Designing a minibinder against a GntR family regulator

The target is a GntR family DNA-binding transcriptional regulator from Betaproteobacteria. Its site combines an exposed strand edge, neighbouring hydrophobic patches and several charged side chains.

Target sequence: MVGRMKSLPLHLQISNDIRQKILDGIYPLGTRLPTEEELCITYKASRPTLRQALTTLSQEGLIMRRPRTGSTVLATQPQTVLSHSVHTVNELLDYPGTMVREILDMSYIKADQALADQIHCPVHMGWFRIVSLRFQNQSTVPLCLTTYYILPKYAGVVKHKKHLTIPISEQIVEMFDEVIQRAKVEIYSEQVPKEYIKPLLVKEHTSALVVMRSYIGIDQEVFQVTTSHHPDERYRYSFELIREQKNITARPKKS

The binder has 65 residues and meets this site with two helices, a strand and adjoining loops.

Starting binder: SKERLERIIRRLAEELQRMLDSGNYDEEEFGEALQALFSLKRQLARINGGDSLRVTLIIDFRPRR

Modelled complex:
């Protein structure tokens, strides 16, 4: 038994050694590891072997890989396993894959002080509000709750079945000759609002990652705001990202 | 520590914004930085039972002048 532990594959020996150095504070949080080239020299390993070791550490949430400048230490204790994907800027504004959207409510509202502060609009401003859930992989447990605030003049977008499958902001552009000139993305955390607890199937005091997206169109007018609450408790609320390996000729241009 | 996590998050946010402003960035590097930012926000939220750090990114779709 003792001899089998010493015969681990080289990439595991490397990941174990670097992991221990991170745990011991030799590589502090927020600092960079030596470059991949330097690490290959240190461990007398090929680049594929070293990259496999670093991928293991990245999957554990300990590092963020930076091929050219050296990986950054993200945590001093292993975290929940994360999957990565390559994203374009458009994917910052939407969700990957074919997530199912379920509409819970549609209504016209006027912003009270709390909403006006949250989405940066005048108090009493009118909005058409859509409340929806997003589900992953036929799950009966939602990934997040998204609330849309749309200028009332654009509410007609929901009269067509397209609102269930095409991003609502794109439908507004197509149907009403709006233009997305800028998008403002705000990322913060808060406890899940009381009204979202039951729909999200979470406990009181559950933390959520919030991504708020403001779409700025013609004449610098914000025509749509969305908030997406991703709870942390038993539900994964962070994006699951799937990293495509760089040197794969069999998988061209997929994100 | 909380201060160290916040410092890293701010640096990542600045880096992401520089990439967006350049209009010419490596999509893999952008995705890595974005994923790291979300992961660190999760860690920060768990340390103090709440996270007041708000990150703002601006995406400008107008043609460069």
């Amino acid at each position: 038994m003792v001899g089998r532990m010493k015969s681990l594959p080289l990439h595991l020996q490397i990941s174990n050694d670097i992991r221990q150095k991170i745990l011991d504070g030799i590589y502090p949080l927020g600092t960079r590891l030596p470059t991949e080239e330097e690490l290959c020299i240190t461990y007398k390993a090929s680049r594929p072997t070293l990259r496999q070791a670093l991928t293991t550490l990245s999957q554990e949430g300990l590092i963020m890989r930076r091929p050219r400048t050296g990986s950054t230490v993200l945590a001093t204790q292993p975290q929940t396993v994360l999957s990565h994907s390559v994203h374009t800027v458009n994917e910052l504004l939407d969700y990957p894959g074919t997530m199912v959207r379920e509409i819970l409510d549609m209504s016209y509202i006027k912003a009270d002080q709390a909403l006006a502060d949250q989405i940066h609009c005048p108090v009493h401003m009118g909005w058409f509000r859509i409340v929806s859930l997003r589900f992953q992989n036929q799950s009966t447990v939602p990934l997040c709750l998204t609330t849309y605030y749309i200028l009332p003049k654009y509410a007609g977008v929901v009269k067509h079945k397209k609102h269930l499958t095409i991003p609502i902001s794109e439908q507004i552009v197509e149907m009403f000759d709006e233009v997305i000139q800028r998008a403002k993305v705000e990322i913060y955390s808060e406890q899940v609002p009381k009204e979202y607890i039951k729909p999200l199937l979470v406990k009181e005091h559950t933390s959520a990652l919030v991504v708020m997206r403001s779409y700025i169109g013609i004449d610098q007018e914000v025509f749509q705001v969305t908030t997406s609450h991703h709870p942390d408790e038993r539900y994964r609320y962070s994006f699951e990202l799937i990293r495509e390996q760089k040197n794969i000729t069999a998988r061209p241009k997929k994100s | 520590s909380k201060e160290r996590l916040e410092r890293i998050i701010r640096r990542l946010a600045e880096e992401l914004q520089r990439m967006l402003d350049s209009g010419n960035y490596d999509e893999e590097e952008f995705g890595e930085a974005l994923q790291a930012l979300f992961s660190l926000k999760r860690q920060l939220a768990r340390i103090n039972g709440g996270d007041s750090l708000r990150v703002t990114l601006i995406i400008d779709f107008r043609p460069r002048r």

All structures and outcomes here are computed predictions, and none comes from an experiment. Each round applies its edits to the running best, initially the starting binder.

What happens with L20I and K41Q together? Binder Leu20, in the first helix, grazes target Val89, while Lys41, in the second, rests against target Ile187, Tyr188 and Leu209. Predicted affinity rises, and this design becomes the running best. Ile20 remains peripheral, but Gln41 hydrogen-bonds to the backbone of target Ile187, and binder Tyr25 and Phe30 gain contacts along target residues 87 to 89. A neutral amide may suit this strand edge better than a charge, though neither edit is tested alone.

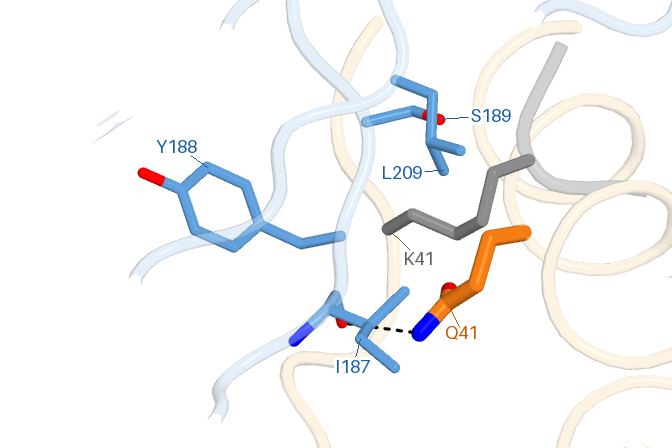
K41Q beside target Ile187, Tyr188 and Leu209, with the old side chain gray, the new one orange and target residues blue. Dashes in these pictures mark polar contacts in a single prediction; a bond that most other predictions lack is treated as absent in the text.

How do F30S and Q43I fare? In the binder's second helix, Phe30 covers target His87, Thr88 and Val89, and Gln43 brushes target Leu74 and Ala75. The result is a poorer predicted binder and is set aside. Ser30 hardly reaches Val89, Ile43 finds no lasting partner, and binder Tyr25 and Leu34 lose contacts. Removing the aromatic ring plausibly loosens this patch, although Q43I may contribute.

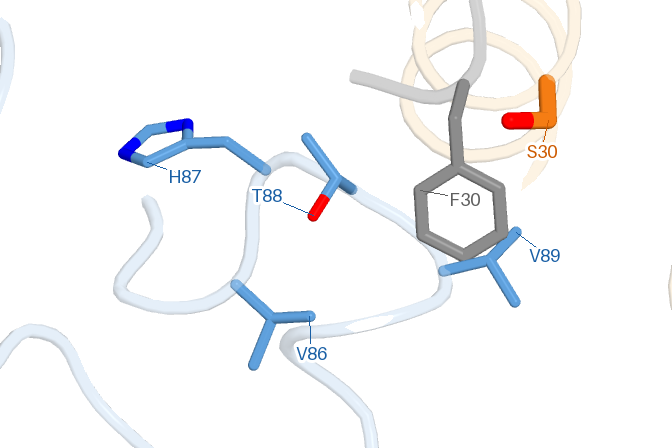
F30S near target Val86, His87, Thr88 and Val89.

What does D51Y do? Binder Asp51, in the loop before the strand, makes only glancing contact with target Ser189. The modelled interaction gets stronger, and the edit joins the running best. Tyr51 lies against target Glu190 and Gln191, while binder Gly49 and Gly50 gain backbone hydrogen bonds to Gln191. The ring probably adds packing surface, and removing a negative charge near Glu190 may also help.

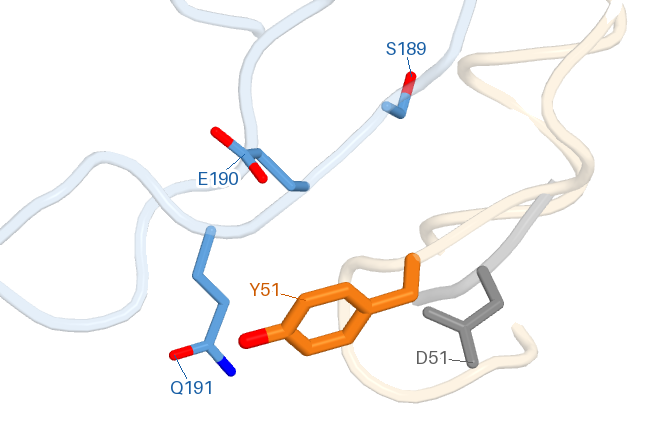
D51Y with target Ser189, Glu190 and Gln191.

What follows from G50T and R54L in that same loop? Binder Gly50 pairs with the backbone of target Glu190 and Gln191, and Arg54 lies along target Tyr188 while forming a salt bridge with Glu186. Predicted affinity falls, so neither edit is kept. Thr50 loses the backbone bonds, and Leu54 keeps the packing without the salt bridge. Either loss could matter, and glycine may permit a loop shape that threonine resists.

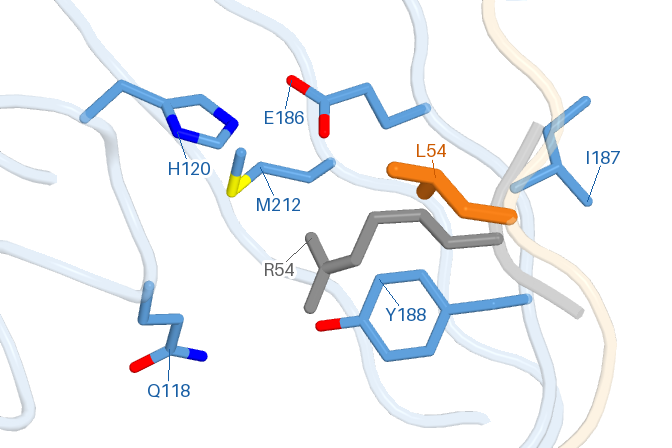
R54L near target Glu186, Ile187 and Tyr188.

Does R42Q change anything? Arg42, in the binder's second helix, leans on target Asp232 and Tyr235 and forms a salt bridge with the aspartate. Predicted affinity is about the same, and the running best stays. Gln42 hydrogen-bonds to Asp232, and the backbone of binder Gly50 gains a bond to target Ser207. These may make up for the missing charge pair.

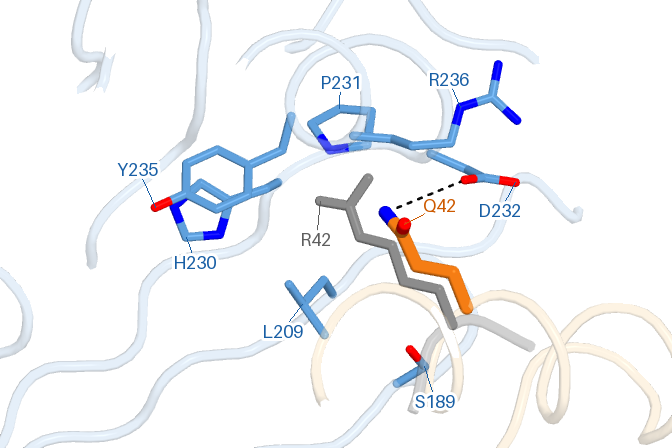
R42Q among target Leu209, Asp232 and Tyr235.

And what about R42M, which replaces the same arginine facing target Asp232 and Tyr235? The modelled interaction again holds roughly level, and Arg42 is retained. Met42 spreads over target Ser207, Ala208, Leu209, Asp232 and Tyr235. The position seems to accept a salt bridge, a hydrogen bond or broader packing about equally.

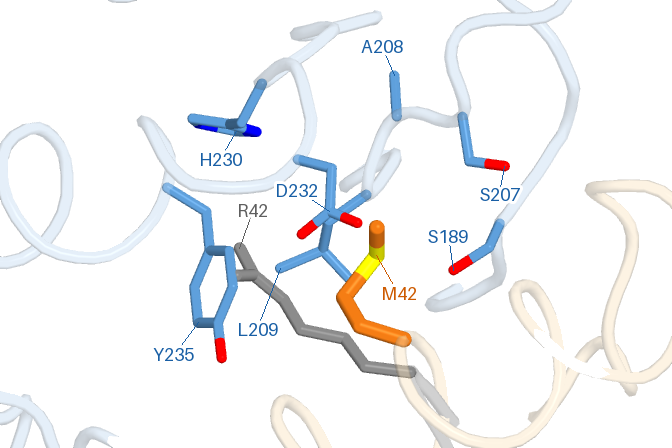
R42M among target Ser207, Ala208, Leu209, Asp232 and Tyr235.

What comes of E28L with L40F? In the binder's second helix, Glu28 skims target Arg65 and Leu40 sits against target Leu74. The design is a comparable predicted binder and is not carried forward. Leu28 only grazes target His87, Phe40 has no consistent contact, and the first helix loses contacts with target Leu29, Met64 and Arg66. The contacts do not explain why these losses cost so little.

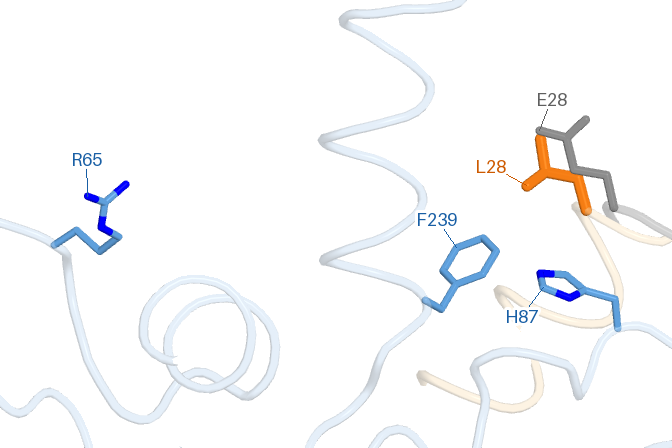
E28L with target Arg65, His87 and Phe239.

How does Q43E play out? In the running best, binder Gln43 hydrogen-bonds to the backbone of target Leu74. There is little change in predicted affinity, so glutamine stays. Glu43 rests against target Leu29 instead, while binder Arg4 loses its contact there. The original hydrogen bond appears dispensable.

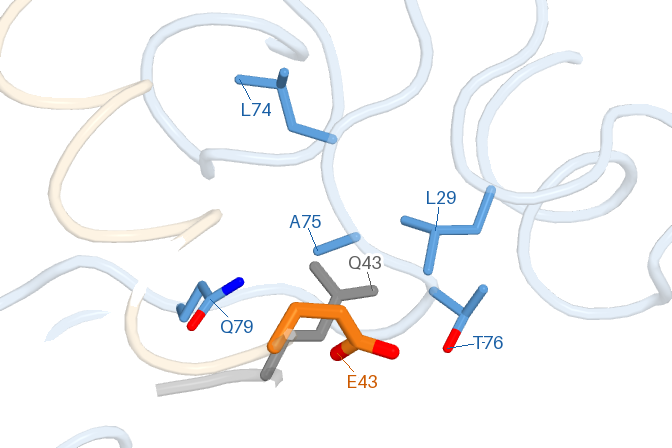
Q43E near target Leu29, Leu74 and Gln79.

What is the effect of Q41Y and L57V? Binder Gln41 bonds to the backbone of target Ile187, and Leu57, in the binder's strand, pairs backbone to backbone with target Val185. The modelled interaction gets much weaker, and both edits are dropped. Yet both bonds survive, and Tyr41 adds packing against target Ile187, Tyr188 and Leu209, while binder Val55 loses its packing on Ile187. The ring may crowd the strand, or the shorter valine may fit less well, but this round cannot separate the two.

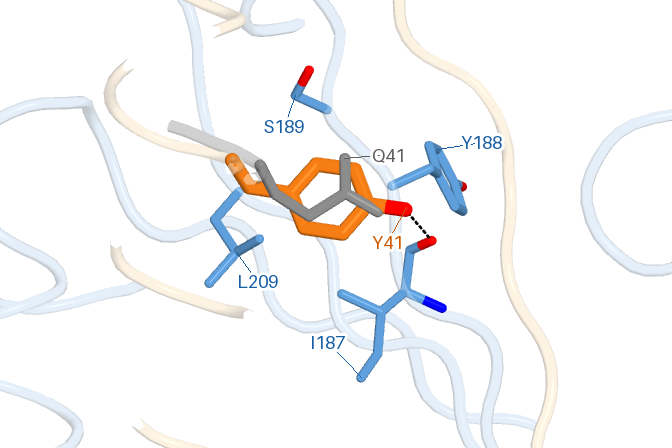
Q41Y beside target Ile187, Tyr188, Ser189 and Leu209.

Where do L57R and R62K lead? Binder Leu57 pairs with target Val185, and Arg62, in the binder's tail, touches target Gln181 close to the like-charged Arg182. They give a poorer predicted binder, leaving the running best unchanged. Arg57 keeps the backbone bond, Lys62 has no stable contact, and binder Ile59 loses packing on target Ala183, although binder Asp60 gains a salt bridge to Arg182. A charge may be unwelcome near hydrophobic Val185, but the tail edit could also be responsible.

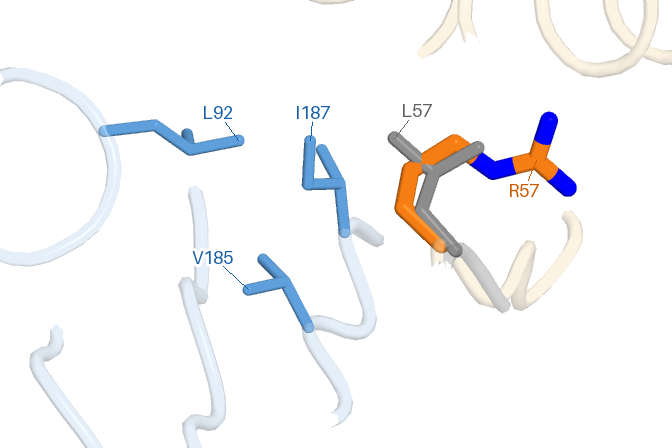
L57R near target Leu92, Val185 and Ile187.

What do E32L and G49V bring? Glu32, in the binder's second helix, bonds to the backbone of target Arg65, and the backbone of binder loop residue Gly49 bonds to target Gln191. Predicted affinity falls, and the pair is discarded. Both bonds disappear, leaving Leu32 just reaching target Arg243 and Val49 brushing Gln191. The first helix also loses contacts. Lost polar anchoring at either position could account for the decline.

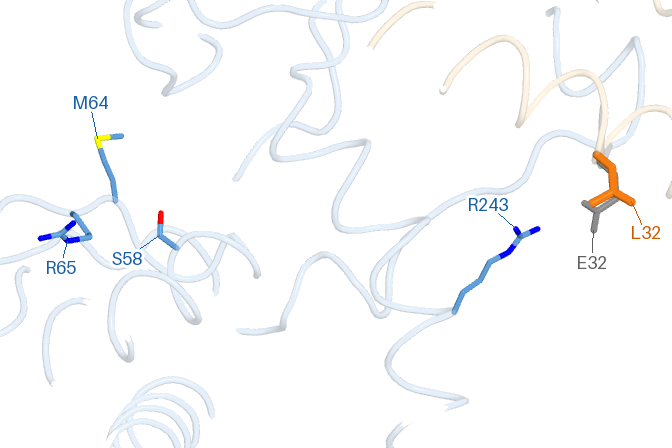
E32L with target Met64, Arg65 and Arg243.

How does the design respond to G31M and V55W? Gly31, in the binder's second helix, lies at the fringe of target Val86 and His87, while Val55, in its strand, both packs against and backbone-bonds to target Ile187. This is a far poorer predicted binder and is not kept. Met31 gains packing on target Val86, His87 and Phe239, but Trp55 retains only the backbone bond, and binder Phe30 and Ala36 lose contacts. Either larger side chain might disturb a close fit.

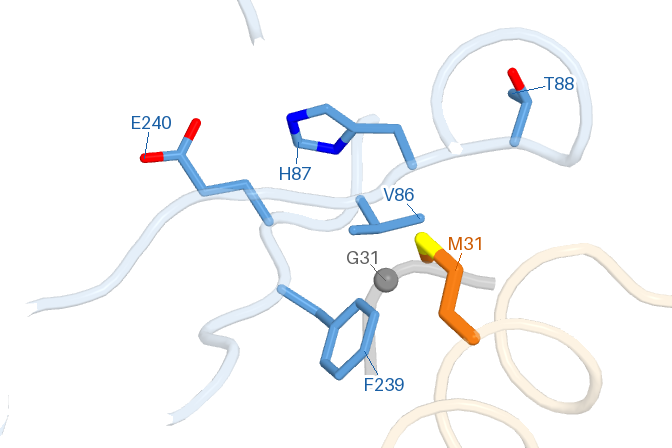
G31M near target Val86, His87 and Phe239.

What does F30H do on its own? Binder Phe30 spans target His87, Thr88 and Val89. The modelled interaction gets weaker, so phenylalanine remains. His30 packs only against Thr88, binder Tyr25 loses its hold on Val89, and binder Glu27 loses its contact with Thr88. Together with the serine round, this suggests that a large nonpolar ring supports the neighbouring contacts as well as making its own.

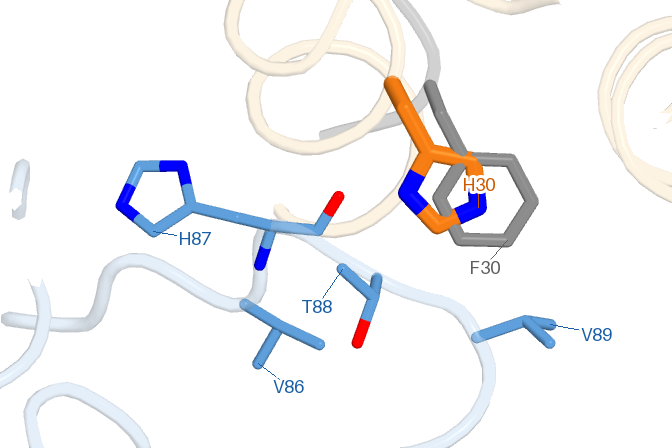
F30H beside target His87, Thr88 and Val89.

What happens with A45I? Ala45, late in the binder's second helix, only lightly meets target Ser189 and Ser207. Predicted affinity falls, and alanine is kept. Ile45 packs against target Ser189, Glu190 and Ser207, but binder Gly49 loses its bond to target Gln191, and Gly50 its bond to Glu190. The added bulk probably pushes the loop out of position.

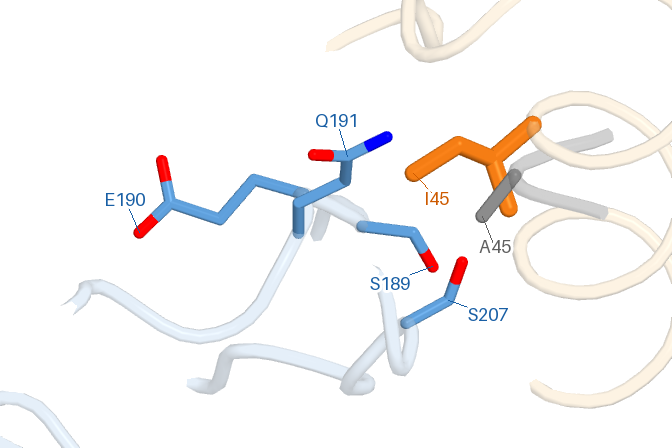
A45I among target Ser189, Glu190, Gln191 and Ser207.

What difference does R46I make? Arg46, also in the binder's second helix, forms a salt bridge with target Asp232. Predicted affinity is essentially unchanged, and the running best stands. Ile46 makes no persistent target contact. The bridge seems to add little, perhaps because binder Arg42 still engages the same aspartate.

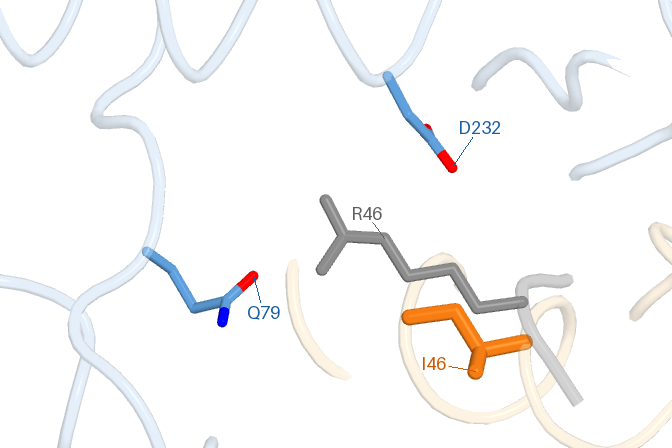
R46I with target Gln79 and Asp232.

The best design overall carries L20I, K41Q and D51Y. It is a better predicted binder than the start, and its interface is modelled with confidence.

Final binder: SKERLERIIRRLAEELQRMIDSGNYDEEEFGEALQALFSLQRQLARINGGYSLRVTLIIDFRPRR

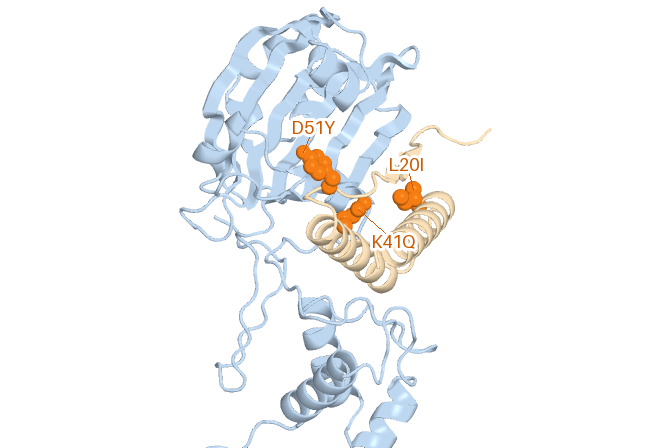
The final complex, with the target pale blue, the binder pale orange and the side chains changed by L20I, K41Q and D51Y as orange spheres.

Against this target, the predictions favor a binder that follows the exposed strand edge, with binder Val55, Leu57, Ile59 and Phe61 bonding to the backbone of target Ile187, Val185, Ala183 and Gln181. Glycines at binder positions 49 and 50 extend the bonding to target Glu190 and Gln191. Single edits support three binder side chains most clearly: a nonpolar aromatic ring at 30, a small residue at 45 and tyrosine over aspartate at 51. Paired edits point more tentatively to glutamine at 41, arginine at 54, valine at 55 and leucine at 57. Binder positions 42, 43 and 46 tolerate some variety.

The predictions disfavor polar replacements for binder Phe30, edits that cost the glycine loop its hydrogen bonds and, with less certainty, bulky rings beside target Ile187. Extra packing at one position is worth weighing against what its neighbours lose.